The starting design is an 87-residue helical minibinder that lays its third helix across a PPC domain-containing protein from Synergistota, with its first helix alongside.

Target sequence: MRYSVTEDMAFVRLSDGEELHRSISAACEEYSLDSAIIVGGLGMAREIIFGWYTGKEYIRERFEGTFEVASLSGDVSMREGALYPHVHAVFNGMDHASLGGHVLKVVTFHNLEVFIRPLRSIRLNREFDGWMEAIVPEKR

Starting design: GRRVVSDAAQDDLERRVAVLARRLRERVARGSALARERLDELERRADEYYRARDAGGADPDALYRAYKALRRHVTDVFLEIFIGEID

In silico complex, binder last:
Amino acid sequence: MRYSVTEDMAFVRLSDGEELHRSISAACEEYSLDSAIIVGGLGMAREIIFGWYTGKEYIRERFEGTFEVASLSGDVSMREGALYPHVHAVFNGMDHASLGGHVLKVVTFHNLEVFIRPLRSIRLNREFDGWMEAIVPEKR
Amino acid sequence: GRRVVSDAAQDDLERRVAVLARRLRERVARGSALARERLDELERRADEYYRARDAGGADPDALYRAYKALRRHVTDVFLEIFIGEID
Repeated sequence: MRYSVTEDMAFVRLSDGEELHRSISAACEEYSLDSAIIVGGLGMAREIIFGWYTGKEYIRERFEGTFEVASLSGDVSMREGALYPHVHAVFNGMDHASLGGHVLKVVTFHNLEVFIRPLRSIRLNREFDGWMEAIVPEKR
Repeated sequence: GRRVVSDAAQDDLERRVAVLARRLRERVARGSALARERLDELERRADEYYRARDAGGADPDALYRAYKALRRHVTDVFLEIFIGEID
């Protein structure tokens, strides 16, 4: 993957076969970012795993194929002391049918471009709230 | 210089290594081959890190490299656990 990071923005370009969440985490870690906004993503995917949280566990559903990324956004926070990218996205196949939801894994097909905004004045930590690992925002 | 690893950063990483090792050992006990692979790598990188740390800053670049490699592995494996790739 290739990336460039400034005080205000980070751009991450994923190559074929690179994984979205790992790539975001690696870029954030390289620049010591613990909190960020995933502003958007554009490109193609060959494998998608969605998760549906039941209040107890994630129901996982896997799709393989060729997909365009129509919408992608999220946040980066700290969960149990580790970087955790939280992503929701919408994908379209060749027929333009939409698949969307909470994304646990995305494998890049040829190219995926991701724009990230560092959060310098707010820290995002996740803590269990009785139902989920929820963000606790904190002014720095 | 700029490649100095602070005591606080070292303490934080060492705590996370201990937590991750415990979680991986639980999964190894349940038969996870992937958890065994991740634990073996964790132990190798932790050994490299502790050797560099215990050298008392004799080679700050070696400590920095070992610290970063271990941190990278820890972050990646926690992610695999969070998203259910390691049972």

All structures and binding effects described here are computed, and none has been measured.

Along the binder's third helix, R71, R72 and T75 meet target E29, while D76 and E80 pair with target R22 and L79 rests against target H21 and R22. These partners all lie on one target helix. Farther along, binder F82 and I83 reach the target's strands, and the first helix meets a target loop at E80 and G81.

The first variant, A8E+R15K, changes two first-helix residues that have no lasting contact with the target. Engineered into the starting design, the mutations roughly preserve predicted binding. Neither new side chain engages the target, which probably explains the indifference, and neither is kept.

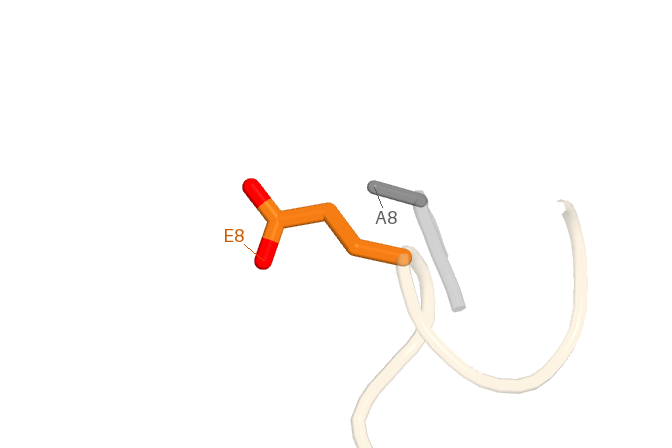
Binder A8E has no target residue near enough to draw; close-ups show the old side chain in gray, the new one in orange and any target residues in blue. In every panel, a dashed line is a polar contact in that particular model; the discussion ignores those that don't recur across predictions.

T75E+F82L replaces a threonine hydrogen-bonded to target E29 and a ring lying against target R79, E80, A82 and Y84. Should these mutations be made, recognition is predicted to deteriorate sharply. The binder cannot be placed reliably, so its new contacts are unknown. Repulsion between binder E75 and target E29 is a plausible cause.

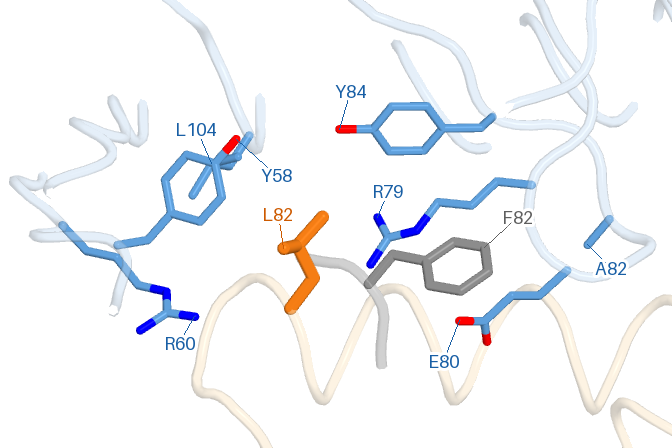
Binder F82L, with target R79, E80, A82 and Y84 among its neighbours.

R16A+I83S alters an arginine that hydrogen-bonds to the backbone of target G81 and an isoleucine that touches target L104 while its backbone bonds to target R60. As a result, predicted affinity increases greatly, and this becomes the best design so far. The smaller A16 and S83 still touch target G81 and L104, respectively. Binder D12 now settles against target M78 and G81 and forms a salt bridge with target R123. Less bulk may let the first helix seat better, though neither mutation can be credited alone. Both are carried forward.

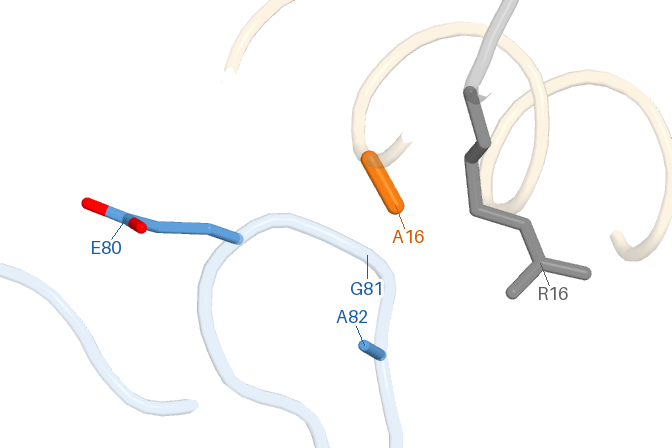
Binder R16A beside target E80, G81 and A82.

D12Y+R71H changes that newly engaged aspartate and an arginine lying against target E29. For this variant, we would expect binding far weaker than that of the best design so far. Y12 touches and hydrogen-bonds to target R123, and H71 bonds to target E29 and reaches target L83. Both new residues find partners, but a neutral hydrogen bond may be a poor substitute for the aspartate's charge pair.

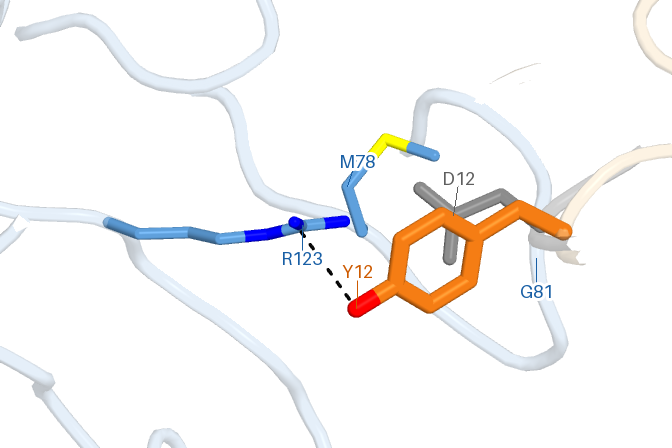
Binder D12Y with target M78, G81 and R123.

In R15Y+F82L, the outgoing arginine grazes target E80 and G81, and the phenylalanine leans on target R79 and Y84. Against the best design so far, modelled binding is about equivalent, and the pair is not adopted. Y15 meets target E80, while L82 contacts target Y58, Y84 and L104 and retains the backbone bond to target R60. Leucine's acceptability here casts suspicion on T75E in the earlier pairing, although the background differs.

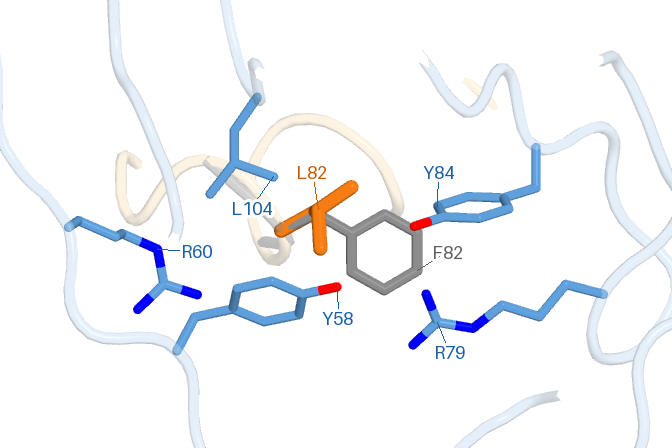
Binder F82L among target Y58, R60, R79, Y84 and L104.

K68W+R72Y replaces two third-helix cations: a lysine just brushing target E30, and an arginine that covers target S25 and A26 and forms a salt bridge with target E29. By the computation, the pair appears to compromise binding severely. Both rings rest on target E29 without complementing its charge, a likely cost. Binder D12 also leaves target M78 and G81, and binder E80 loses its bridge to target R22.

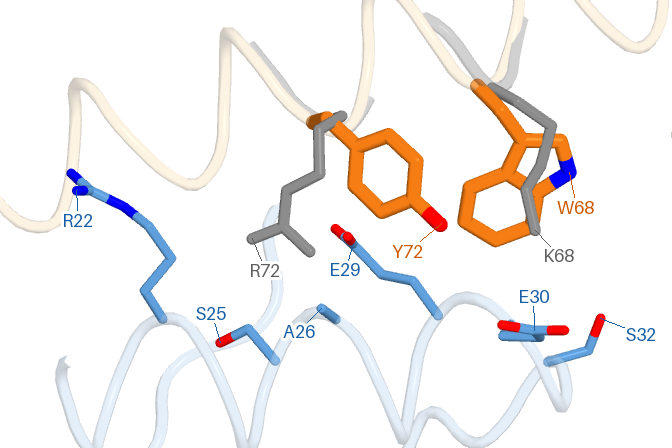
Binder K68W+R72Y near target S25, A26, E29 and E30.

F78N+L79Y changes third-helix neighbours, the first touching target A82 and the second target H21 and R22. Engineered into the best design so far, they leave predicted binding about the same and are not retained. N78 only skims target A82, whereas Y79 keeps the leucine's contacts and adds hydrogen bonds to target E19 and the backbone of target L104. A gain at one position may offset a loss at the other.

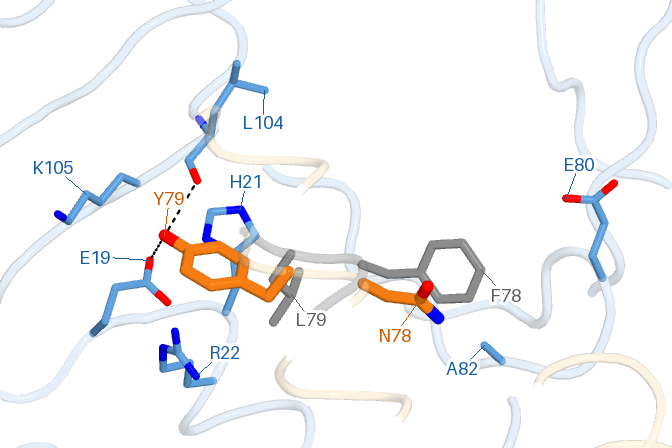
Binder F78N+L79Y with target E19, H21, R22, A82 and L104.

D12Q+D47E replaces the partner of target R123 and a second-helix aspartate outside the interface. Should both be replaced, recognition is expected to deteriorate. Q12 makes only glancing contact with target M78 and G81, and E47 remains unengaged. The missing salt bridge at position 12 is the likeliest explanation.

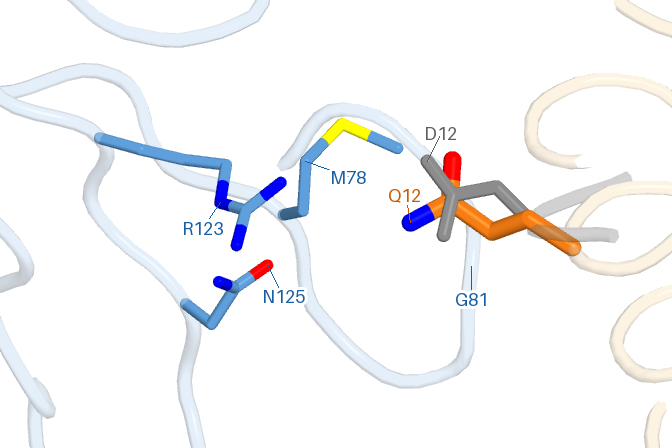
Binder D12Q near target M78, G81, R123 and N125.

R71W+L79A enlarges the residue against target E29 and shrinks the one against target H21 and R22. As a result, computed affinity decreases steeply. No dependable binding arrangement emerges, so contacts cannot explain the result. Crowding by tryptophan and loss of the leucine's nonpolar surface are both possible.

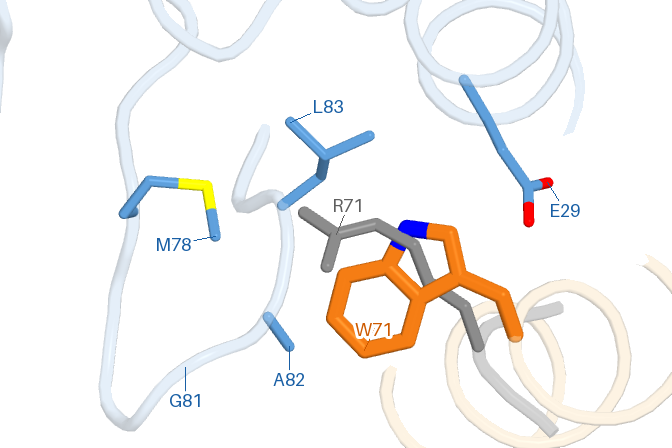
Binder R71W with target E29, M78, G81, A82 and L83.

D12S+R71Y returns to the residues facing target R123 and E29. Here we would expect much weaker binding than for the best design so far. S12 lacks the salt bridge and scarcely reaches target M78 and G81. Y71 lies against target E29 and L83, while binder T75 loses its hydrogen bond to that glutamate. Either polar loss could contribute.

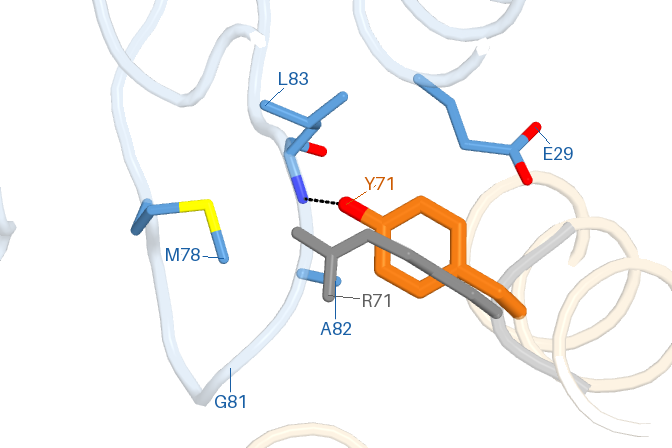
Binder R71Y with target E29, M78, G81, A82 and L83.

R15H+R71F exchanges two arginines, one at the fringe of target E80 and G81, the other against target E29. Compared with the best design so far, predicted binding is weaker. H15 contacts target E80 and F71 contacts target E29 and L83, but the hydrogen bond from binder T75 again disappears. Since position 15 has tolerated other substitutions, the ring at 71 is the stronger suspect.

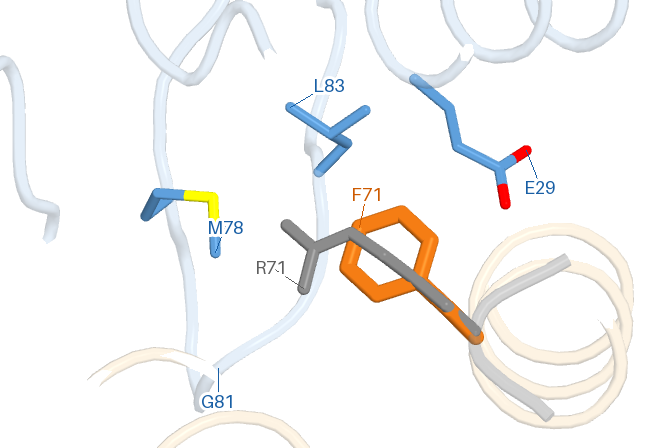
Binder R71F with target E29, M78, G81 and L83.

S83L+E85N changes the serine against target L104 and, in the following loop, a glutamate paired with target K105. In the model, this appears to compromise binding. L83 touches target H21 and L104, and both its backbone and N85 hydrogen-bond to target R60. However, the binder shifts, and its D12 loses target M78, G81 and R123. Added bulk or the lost charge pair with target K105 may unseat the first helix.

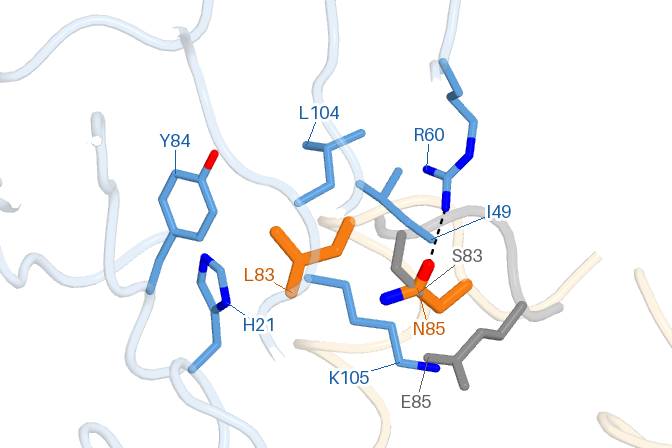
Binder S83L+E85N with target H21, R60, L104 and K105.

E80D+F82P shortens a binder acid paired with target R22 and replaces the ring against target R79 and Y84. Engineered into the best design so far, the mutations greatly loosen predicted binding. D80 keeps the salt bridge, but P82 retains only the backbone bond to target R60. Proline offers nothing in place of the ring's contacts and may distort the end of the helix.

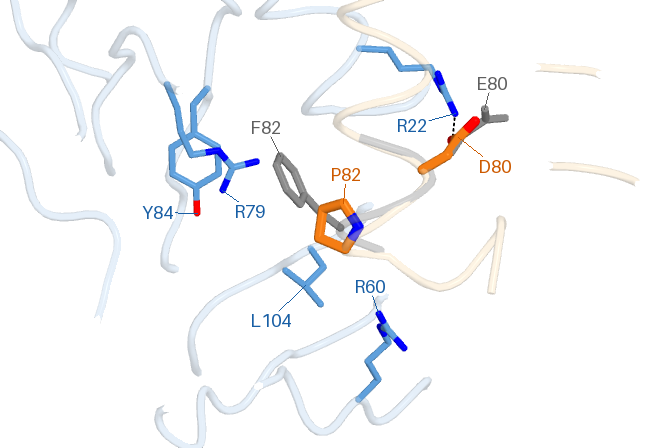
Binder E80D+F82P with target R22, R60, R79, Y84 and L104.

R72V+L79W alters the arginine spanning target S25, A26 and E29 and the leucine on target H21 and R22. Should these changes be made, recognition is predicted to worsen. V72 hardly reaches target E29, while W79 spreads over target H21, Y84, P85 and L104. The binder moves, drawing its D12 away from target M78 and G81. The tryptophan's wider reach apparently cannot repay that displacement and the arginine's lost salt bridge.

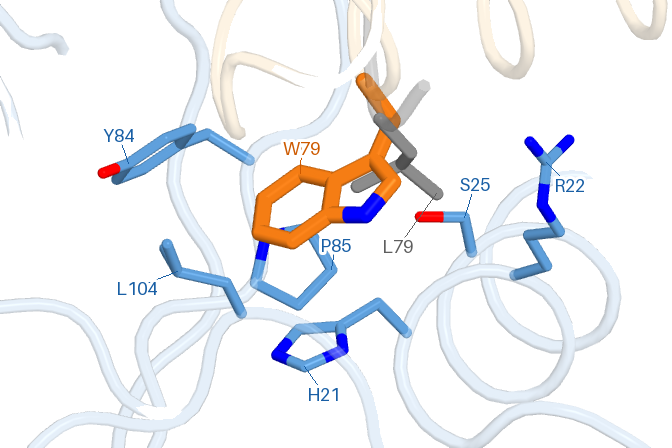
Binder L79W among target H21, R22, Y84, P85 and L104.

D12Q+S83G changes the partners of target R123 and L104. As a result, predicted affinity falls sharply. Q12 again lacks the salt bridge, and G83 makes a backbone bond to target R60 but gives up target L104. The drop exceeds that of D12Q+D47E, suggesting an added cost from glycine, perhaps through a floppier helix end.

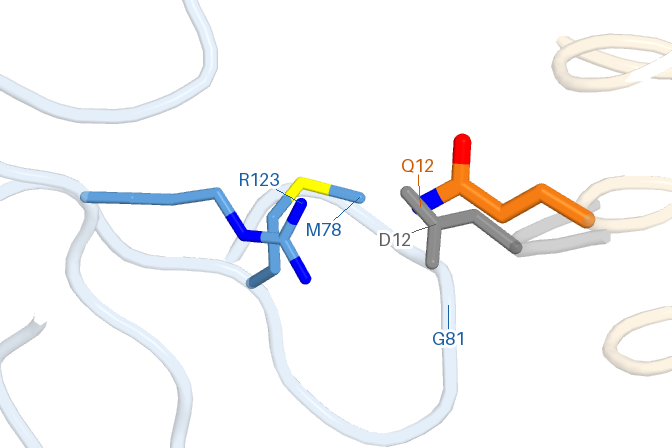
Binder D12Q beside target M78, G81 and R123.

I81P+G84A affects two residues near the end of the third helix, both in marginal contact with target R60. For this variant, we would expect far weaker binding than for the best design so far. Neither replacement holds a target contact, and binder E80 loses its salt bridge to target R22. Backbone strain is a reasonable inference, since proline interrupts helical hydrogen bonding and alanine disfavors some turns open to glycine.

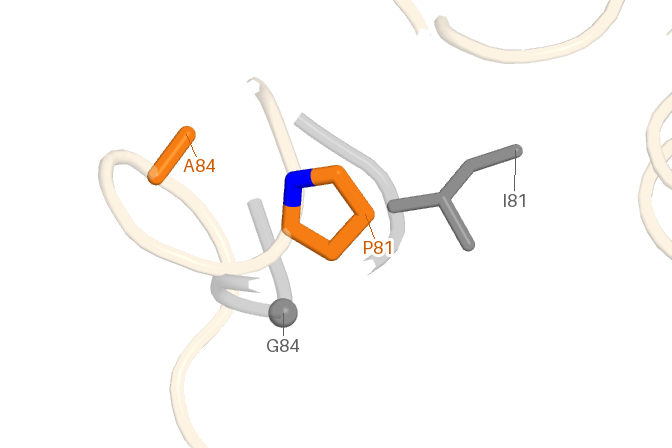
Binder I81P+G84A, with the old binder laid onto the new pose and no target residue near enough to draw.

R71Q+F82D replaces the arginine against target E29 and the ring against target R79 and Y84. Set against the best design so far, predicted binding is stronger, and both mutations are kept. Q71 maintains contact with target E29, while D82 preserves the backbone bond to target R60 and forms a salt bridge with target R79. Close approaches between like charges also vanish: binder R23 with target R79, and binder E85 with target E19. Better charge matching probably helps, though the two mutations are not tested separately.

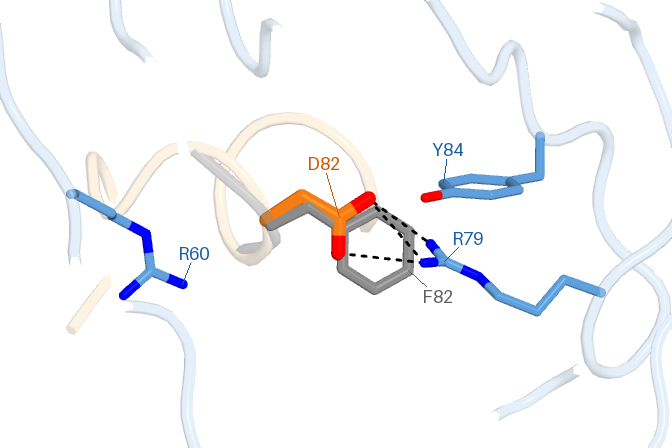
Binder F82D with target R60, R79 and Y84.

The best design overall thus carries R16A+R71Q+F82D+I83S. Its interface is modelled with confidence, and it is predicted to bind far better than the start.

Final design: GRRVVSDAAQDDLERAVAVLARRLRERVARGSALARERLDELERRADEYYRARDAGGADPDALYRAYKALQRHVTDVFLEIDSGEID

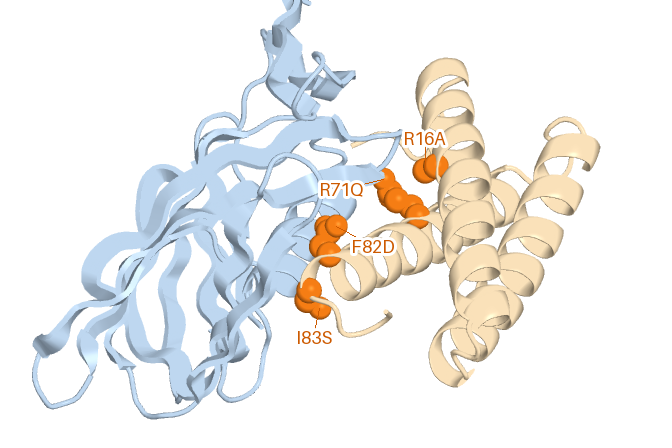
The final complex, with the target pale blue, the binder pale orange and side chains that differ from the start as orange spheres.

The predictions favor a binder that answers this target's exposed charges. Acids at binder positions 12, 82 and 85 meet target R123, R79 and K105, respectively, and those at 76 and 80 share target R22. Target E29 takes a cation at binder 72, a neutral hydrogen-bonding group at 75 and a flexible polar side chain at 71. Leucine at binder 79 covers target H21 and R22, with tyrosine tolerated alongside F78N. Small residues at 16 and 83 are favored together, and positions 8 and 15 appear permissive.

Because every mutation comes with a partner, the cautions are inferences. The predictions argue against neutralizing binder D12 or R72, placing a ring at 71 or an acid at 75, using alanine or tryptophan at 79, putting either bulk or glycine at 83, and introducing proline near the end of the third helix.